# Side-chain preferences at a nanobody interface with a bacterial DUF5655 protein

The starting design was a nanobody (VHH) that sat across several strands and the adjoining acidic loops of a bacterial DUF5655 domain-containing protein. All structures and effects described here are predictions from models, and none has been tested by experiment.

Target sequence: MKSETEQALNAFIEEWQDTSATNKKIFVHFKDYLNHKEGVLLDFIARPGLTYSLRGVHKAQKDKDLFVMVDVIEDATRWLSICFYGNMITDPEERGDFVPGGLLGEDAVCFDLEEQDDALVTYIETRLDEAWLNASSK

Starting nanobody: QGQLVESGGGLVQPGGSLRLSCADAGDKSVPYRLAWYRQAPGKERELVARIFVQGKLEYADFVKGRFTISRDNAKSTLYLQMNSLKPEDTAMYYCARRVYGDHKIAYWGQGTRVTVSA

This is the structural model for those sequences.
Amino acid sequence: MKSETEQALNAFIEEWQDTSATNKKIFVHFKDYLNHKEGVLLDFIARPGLTYSLRGVHKAQKDKDLFVMVDVIEDATRWLSICFYGNMITDPEERGDFVPGGLLGEDAVCFDLEEQDDALVTYIETRLDEAWLNASSK
Amino acid sequence: QGQLVESGGGLVQPGGSLRLSCADAGDKSVPYRLAWYRQAPGKERELVARIFVQGKLEYADFVKGRFTISRDNAKSTLYLQMNSLKPEDTAMYYCARRVYGDHKIAYWGQGTRVTVSA
Repeated sequence: MKSETEQALNAFIEEWQDTSATNKKIFVHFKDYLNHKEGVLLDFIARPGLTYSLRGVHKAQKDKDLFVMVDVIEDATRWLSICFYGNMITDPEERGDFVPGGLLGEDAVCFDLEEQDDALVTYIETRLDEAWLNASSK
Repeated sequence: QGQLVESGGGLVQPGGSLRLSCADAGDKSVPYRLAWYRQAPGKERELVARIFVQGKLEYADFVKGRFTISRDNAKSTLYLQMNSLKPEDTAMYYCARRVYGDHKIAYWGQGTRVTVSA
């Protein structure tokens, strides 16, 4: 991660008020979860007042710019939208939303986290593992 | 594009029914999902029901089969049929649209009030 990008990410985390502390914790959890995976590089794009986009990139990827996008949506209370390319994961419990063209113009499966839901967090971790494995093998 | 207008709220006795409507002339060429949320005084806004981009439906656990979300694309209108209403359902009800264009954007209506009291 470039120094400027890391500074922007850290500043965003520091400015995040505890009024949505559960979603802040979940965002930091996914950031750390991704950062601990082998070959993963994080990118961060801030669009103040709109979205803050954390992106997981595997250095082995040739055809895609990322394998997961973890967005923070600025709203009355910040919430998370986590998107994968549809062909990189399975969704056996049908908990995701299939969004044609929803990830950089390609078909996506997206999961929303609006409040504490440990089961959904664990479910998304499995999807992250699938996407990471897919990205690492190409 | 950003305007949603709710209607159909009112005062109703426990066990009664209401049908909420949300006029939404949103861009149909961009992926989006629609939902109803509610906010009781002193509480955080919470999901009631959602229509996913593909048309799959999701309901909050507290709904327990009492509410039905639907959409009429020809009329550009989202509905929430609420049956077996309880005092706990008293809240401001909002429709929402989440757009998956270049950016993920949430749009909200102004809300319609539902009061359930004996």

Residues are numbered sequentially along each chain, not by an antibody scheme. In CDR1, P31 lay against target V99, and R33 formed salt bridges with target D97 and D112. CDR2 ran along the target segment from E94 to V99, while its R50 paired with target E114. CDR3 spanned the strands, reaching target R47, I73, W79, C110 and D112. Framework residues Y37 and W108 hydrogen-bonded to target E114 and D75, respectively.

Each design carried one edit and was compared with the reference, the best design up to that point.

## CDR3 across the target strands

The CDR3 edit A106K was predicted to be neutral. Alanine had only grazed target D75, whereas lysine formed a salt bridge with target E114. Binder R98 lost its own bridge to E114, however, so one ion pair may simply have replaced another.

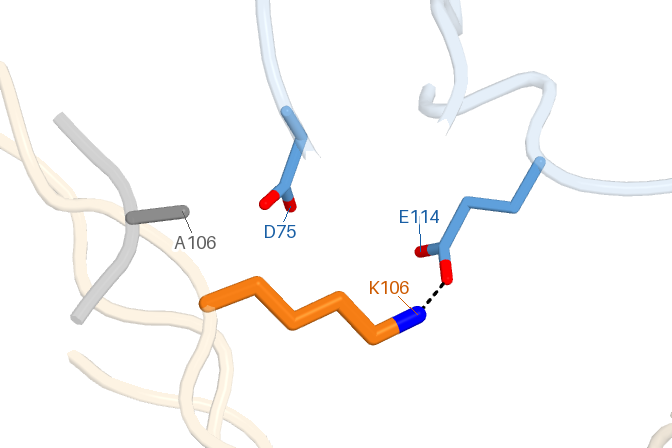
A106K near target D75 and E114, with the old side chain in gray, the new one in orange and target residues in blue. In every panel, a dashed line is a polar contact in that particular model; the description keeps to bonds found in a majority of the models.

With Y100R, predicted affinity decreased sharply. The tyrosine had rested on target V99 and C110, and the arginine variant could not be placed reliably on the target. This nonpolar patch probably suited an aromatic ring much better than a charged group.

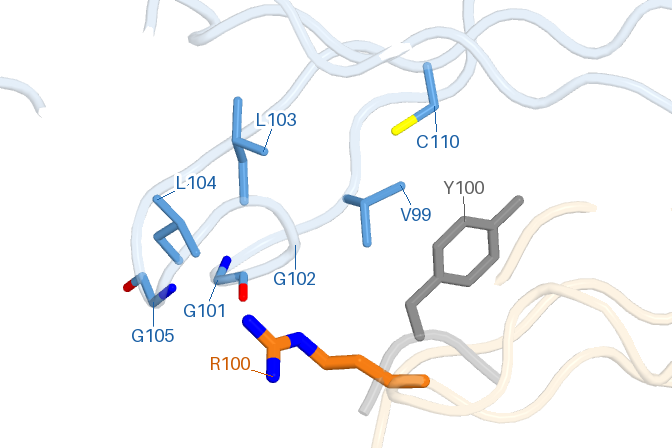
Y100R laid onto the reference pose, with target V99, C110 and the G101–G105 stretch.

R98Q was predicted to be deleterious. Glutamine kept the contact with target W79 but gave up the arginine's salt bridges to target D112 and E114, suggesting that positive charge mattered beside these carboxylates.

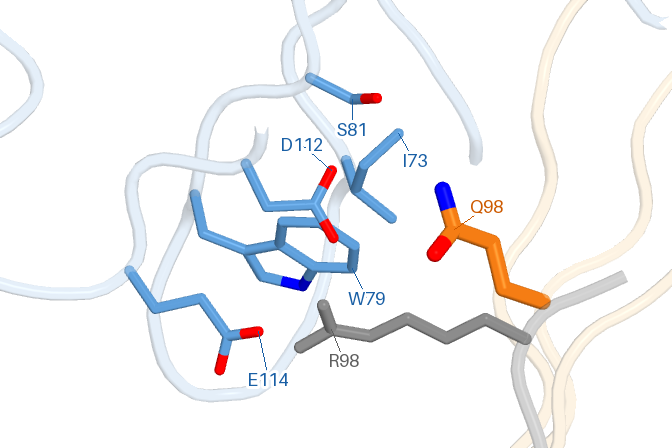
R98Q among target I73, W79, S81, D112 and E114.

## CDR2 and the contact with target R47

F52G left the modelled interface about as good as before, and the starting design remained the reference. The phenylalanine had lain against target D97, which glycine hardly reached. In this background the ring appeared to contribute little.

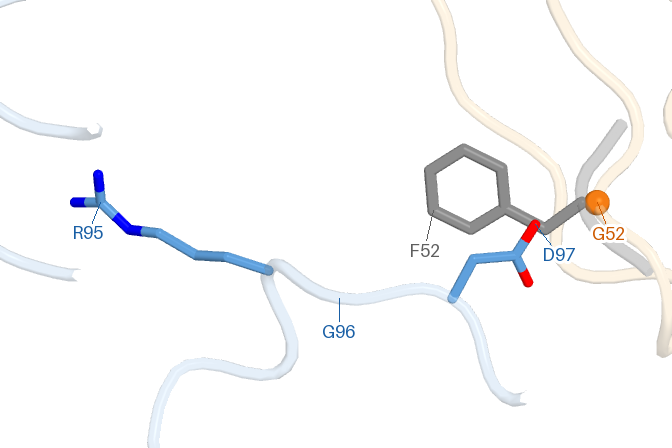
F52G beside target R95, G96 and D97.

Q54L increased predicted affinity and became the reference. Glutamine had contacted only target F98, while leucine also reached target P100. An aromatic ring and a proline offer a nonpolar surface, which a hydrocarbon side chain plausibly covered better than an amide did.

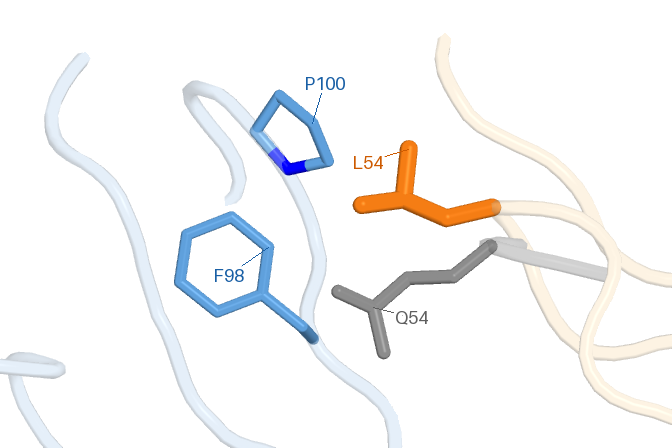
Q54L with target F98 and P100.

K56Y was predicted to be strongly deleterious. The lysine had hydrogen-bonded to the backbone of target E94 and G96, and with tyrosine no dependable binding arrangement emerged. A bulky ring may have been hard to accommodate against this loop.

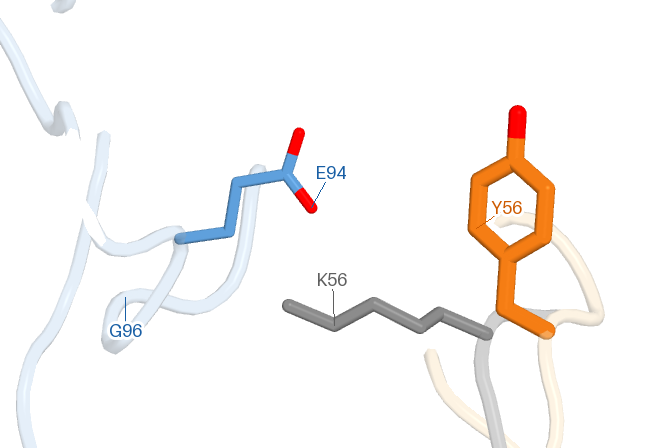
K56Y next to target E94 and G96.

In CDR3, H103E made no appreciable difference to predicted affinity and was not retained. Glutamate preserved the histidine's contact with target R47 and added a salt bridge to it. The cost of stripping water from the charges may have cancelled the gain.

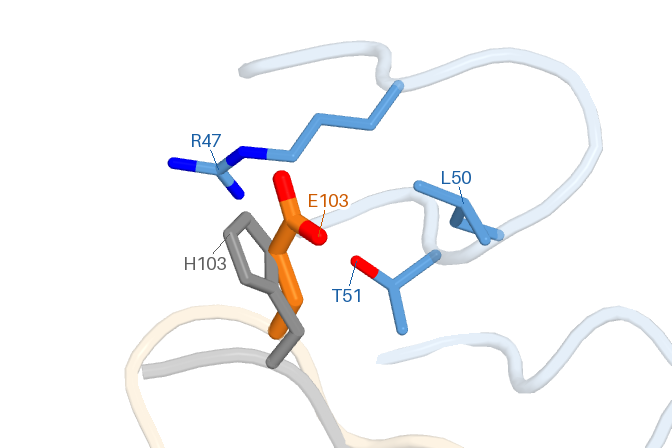
H103E with target R47, L50 and T51.

The modelled interface deteriorated severely with R50F. The arginine had formed a salt bridge with target E114, and the phenylalanine variant had no well-defined position on the target. A hydrophobic ring was probably a poor substitute for a cation facing so acidic a surface.

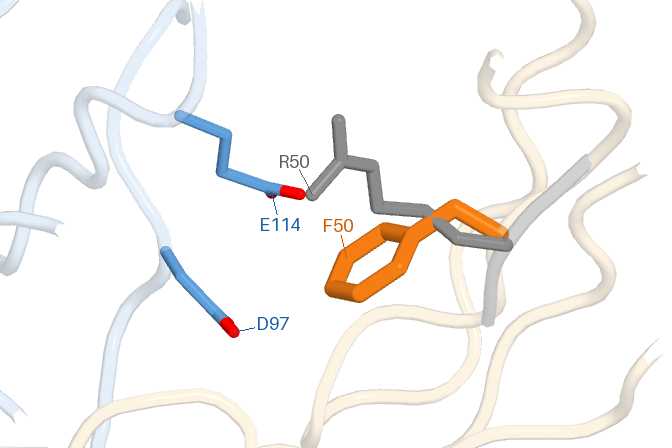
R50F superimposed on the reference pose, with target D97 and E114.

L54V lowered predicted affinity. Valine still touched target F98 and P100, but neighbouring binder K56 lost its hydrogen bond to the backbone of target G96. The shorter, β-branched side chain may have shifted the loop in reaching the patch, so hydrophobicity alone seemed insufficient.

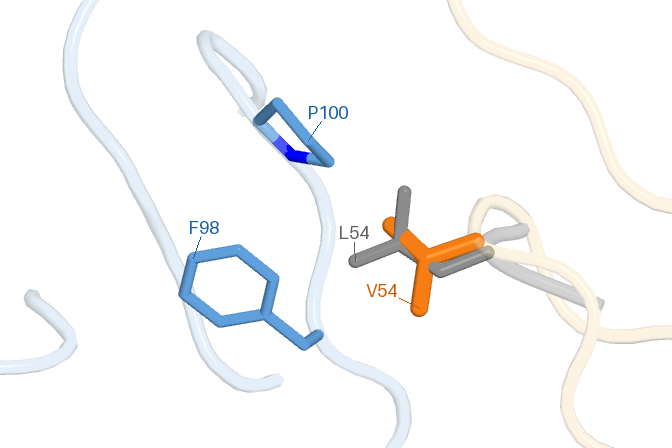
L54V against target F98 and P100.

## The surfaces around target I73 and D97

K104P was predicted to be beneficial, making Q54L/K104P the reference. Lysine had paired with target D71 and leaned on target I73 and S81, whereas proline sat against target T51 and I73. Elsewhere, binder R33 replaced R98 as a salt-bridge partner of target E114, and binder R98 and Y100 gained hydrogen bonds to target S81 and D97, respectively. Those hydrogen bonds had also appeared with the neutral A106K, so the compact fit or backbone rigidity of proline was the likelier explanation.

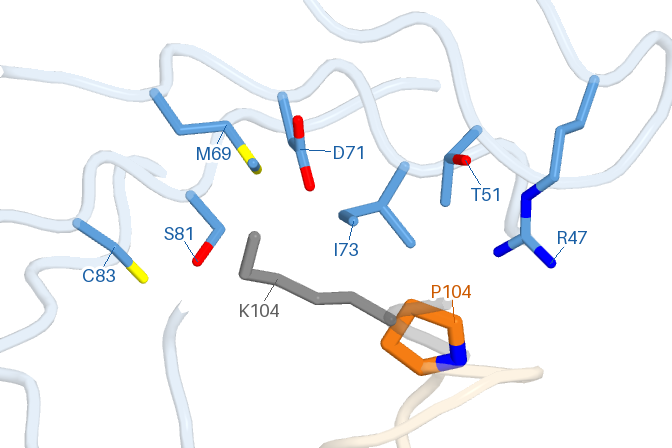
K104P with nearby target residues, including T51, D71, I73 and S81.

Predicted affinity decreased with F52N. Asparagine made only marginal contact with target D97, where the ring had rested. Binder V53 lost its backbone hydrogen bond and packing with D97, touching target V99 instead, and new contacts between binder D102 and target L104 evidently did not compensate.

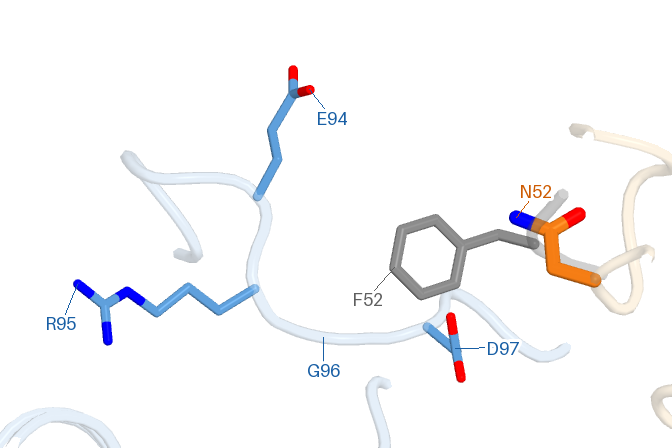
F52N along target E94, R95, G96 and D97.

P104F caused a large deterioration of the modelled interface. Phenylalanine retained the contact with target I73 but not T51. The links from binder R33 to target E114 and from binder R98 to target S81 also disappeared, although other salt bridges formed. The site therefore seemed to favor the size or shape of proline over nonpolar bulk.

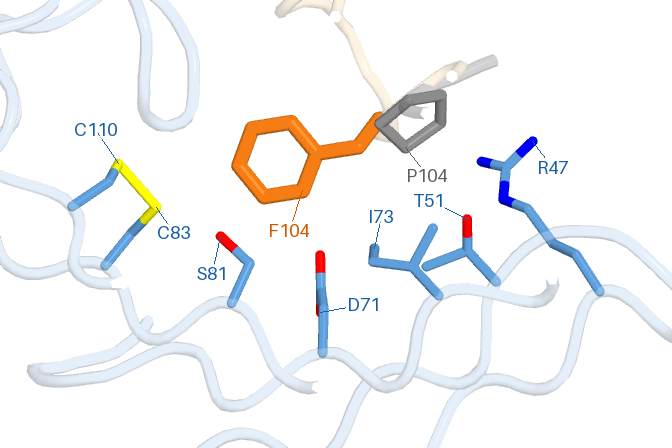
P104F amid target residues including T51, D71, I73 and S81.

F52G, now made in the Q54L/K104P background, was predicted to be deleterious. Glycine held no stable contact with the target, and binder V53 let go of target D97, as it had with asparagine. The same edit had earlier been neutral, which indicated that tolerance at a position can depend on the rest of the binder.

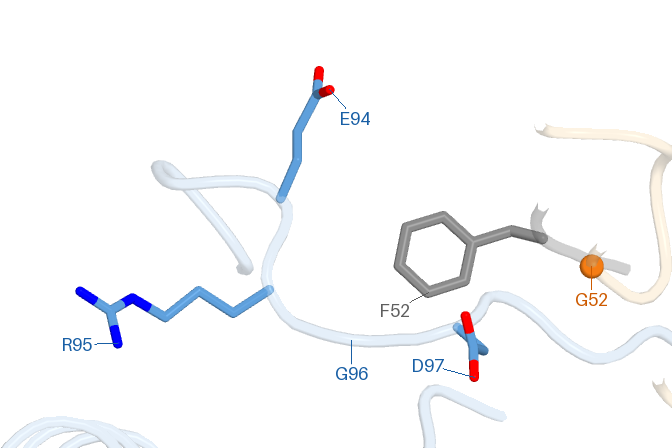
F52G in the Q54L/K104P background, beside target residues E94 to D97.

F52L decreased predicted affinity. Leucine preserved the packing against target D97, but peripheral contacts were lost, including that of binder K56 with target E94. These changes did not clearly explain the result, although every replacement tried in this background fared worse than phenylalanine.

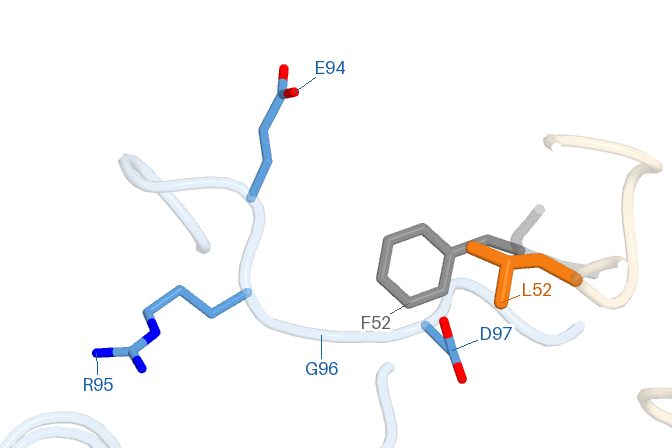
F52L facing the target segment from E94 to D97.

V53N was predicted to be highly deleterious. The backbone hydrogen bond to target D97 survived, but the valine's packing against that residue was lost, as was the salt bridge from binder R33 to D97. Valine may have seated CDR2 against the strand in a way that a polar amide could not.

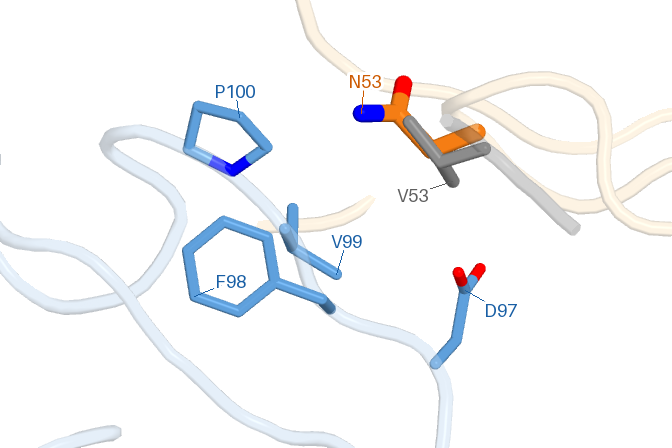
V53N with target D97, F98, V99 and P100.

## The loops bearing target E94 and D75

Predicted affinity was essentially unchanged by K56P, and the reference kept its lysine. Proline made no lasting target contact, forfeiting the packing on target E94 and the hydrogen bonds to the E94 and G96 backbone. These contacts thus appeared dispensable, and the K56Y result more probably reflected the presence of tyrosine than the absence of lysine.

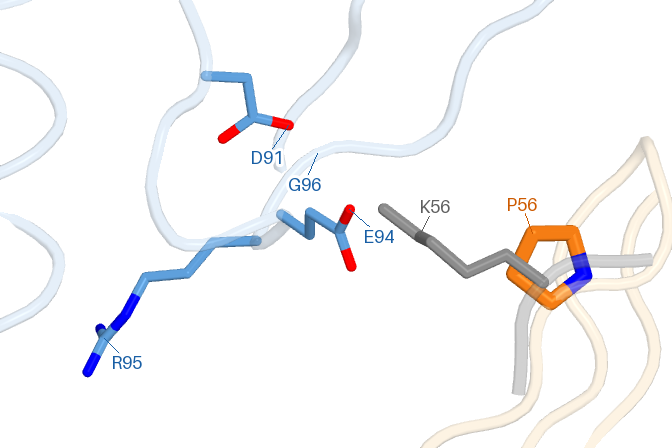
K56P near target D91, E94, R95 and G96.

With I105K the modelled interface improved, and the edit was carried forward. Isoleucine had packed against target D75, while lysine only brushed target D75 and W79, so direct contacts did not account for the gain. A positive charge near an acidic loop, or the removal of an exposed hydrophobic group, may have helped.

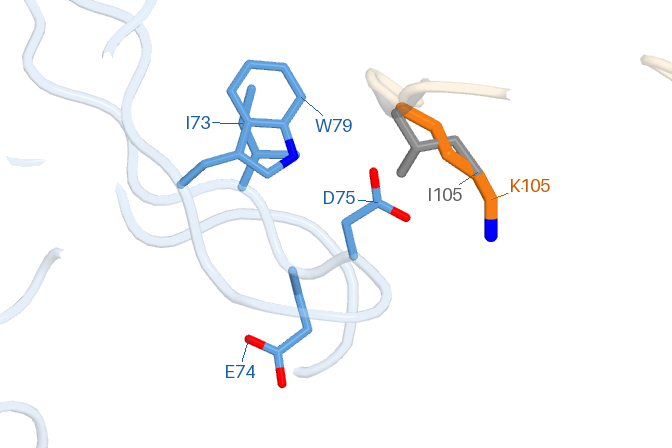
I105K with target I73, E74, D75 and W79.

## The interface as a whole

The best design overall was Q54L/K104P/I105K. Its interface was modelled with confidence and was predicted to be far better than that of the starting design.

Final nanobody: QGQLVESGGGLVQPGGSLRLSCADAGDKSVPYRLAWYRQAPGKERELVARIFVLGKLEYADFVKGRFTISRDNAKSTLYLQMNSLKPEDTAMYYCARRVYGDHPKAYWGQGTRVTVSA

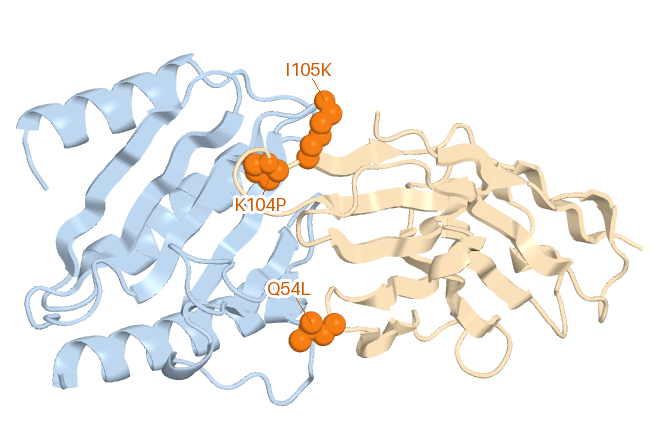
The final complex, with the target in pale blue, the binder in pale orange and the Q54L/K104P/I105K side chains as orange spheres.

Against this target, the predictions favored a binder that met the acidic centre with positive charge and the flanking patches with well-fitted nonpolar groups. In the final model, binder R33 and R98 both paired with target D112, and R33 also paired with target E114. Arginine was preferred to phenylalanine at binder position 50 as well, even though its salt bridge was absent from that model. Around this centre, the favored binder residues were tyrosine at 100 over target V99 and C110, leucine at 54 on target F98 and P100, and proline at 104 against target T51 and I73. Phenylalanine at 52 and valine at 53 suited the surface at target D97, and lysine was preferred to isoleucine at 105.

The predictions disfavored removing the charge at binder position 50 or 98, placing arginine at 100 or asparagine at 53, shortening L54, and introducing an aromatic ring at 56 or 104. Once L54 and P104 were present, they also disfavored replacing F52. New salt bridges from positions 103 and 106 brought no predicted gain, so an added ion pair was not in itself a sign of a better interface.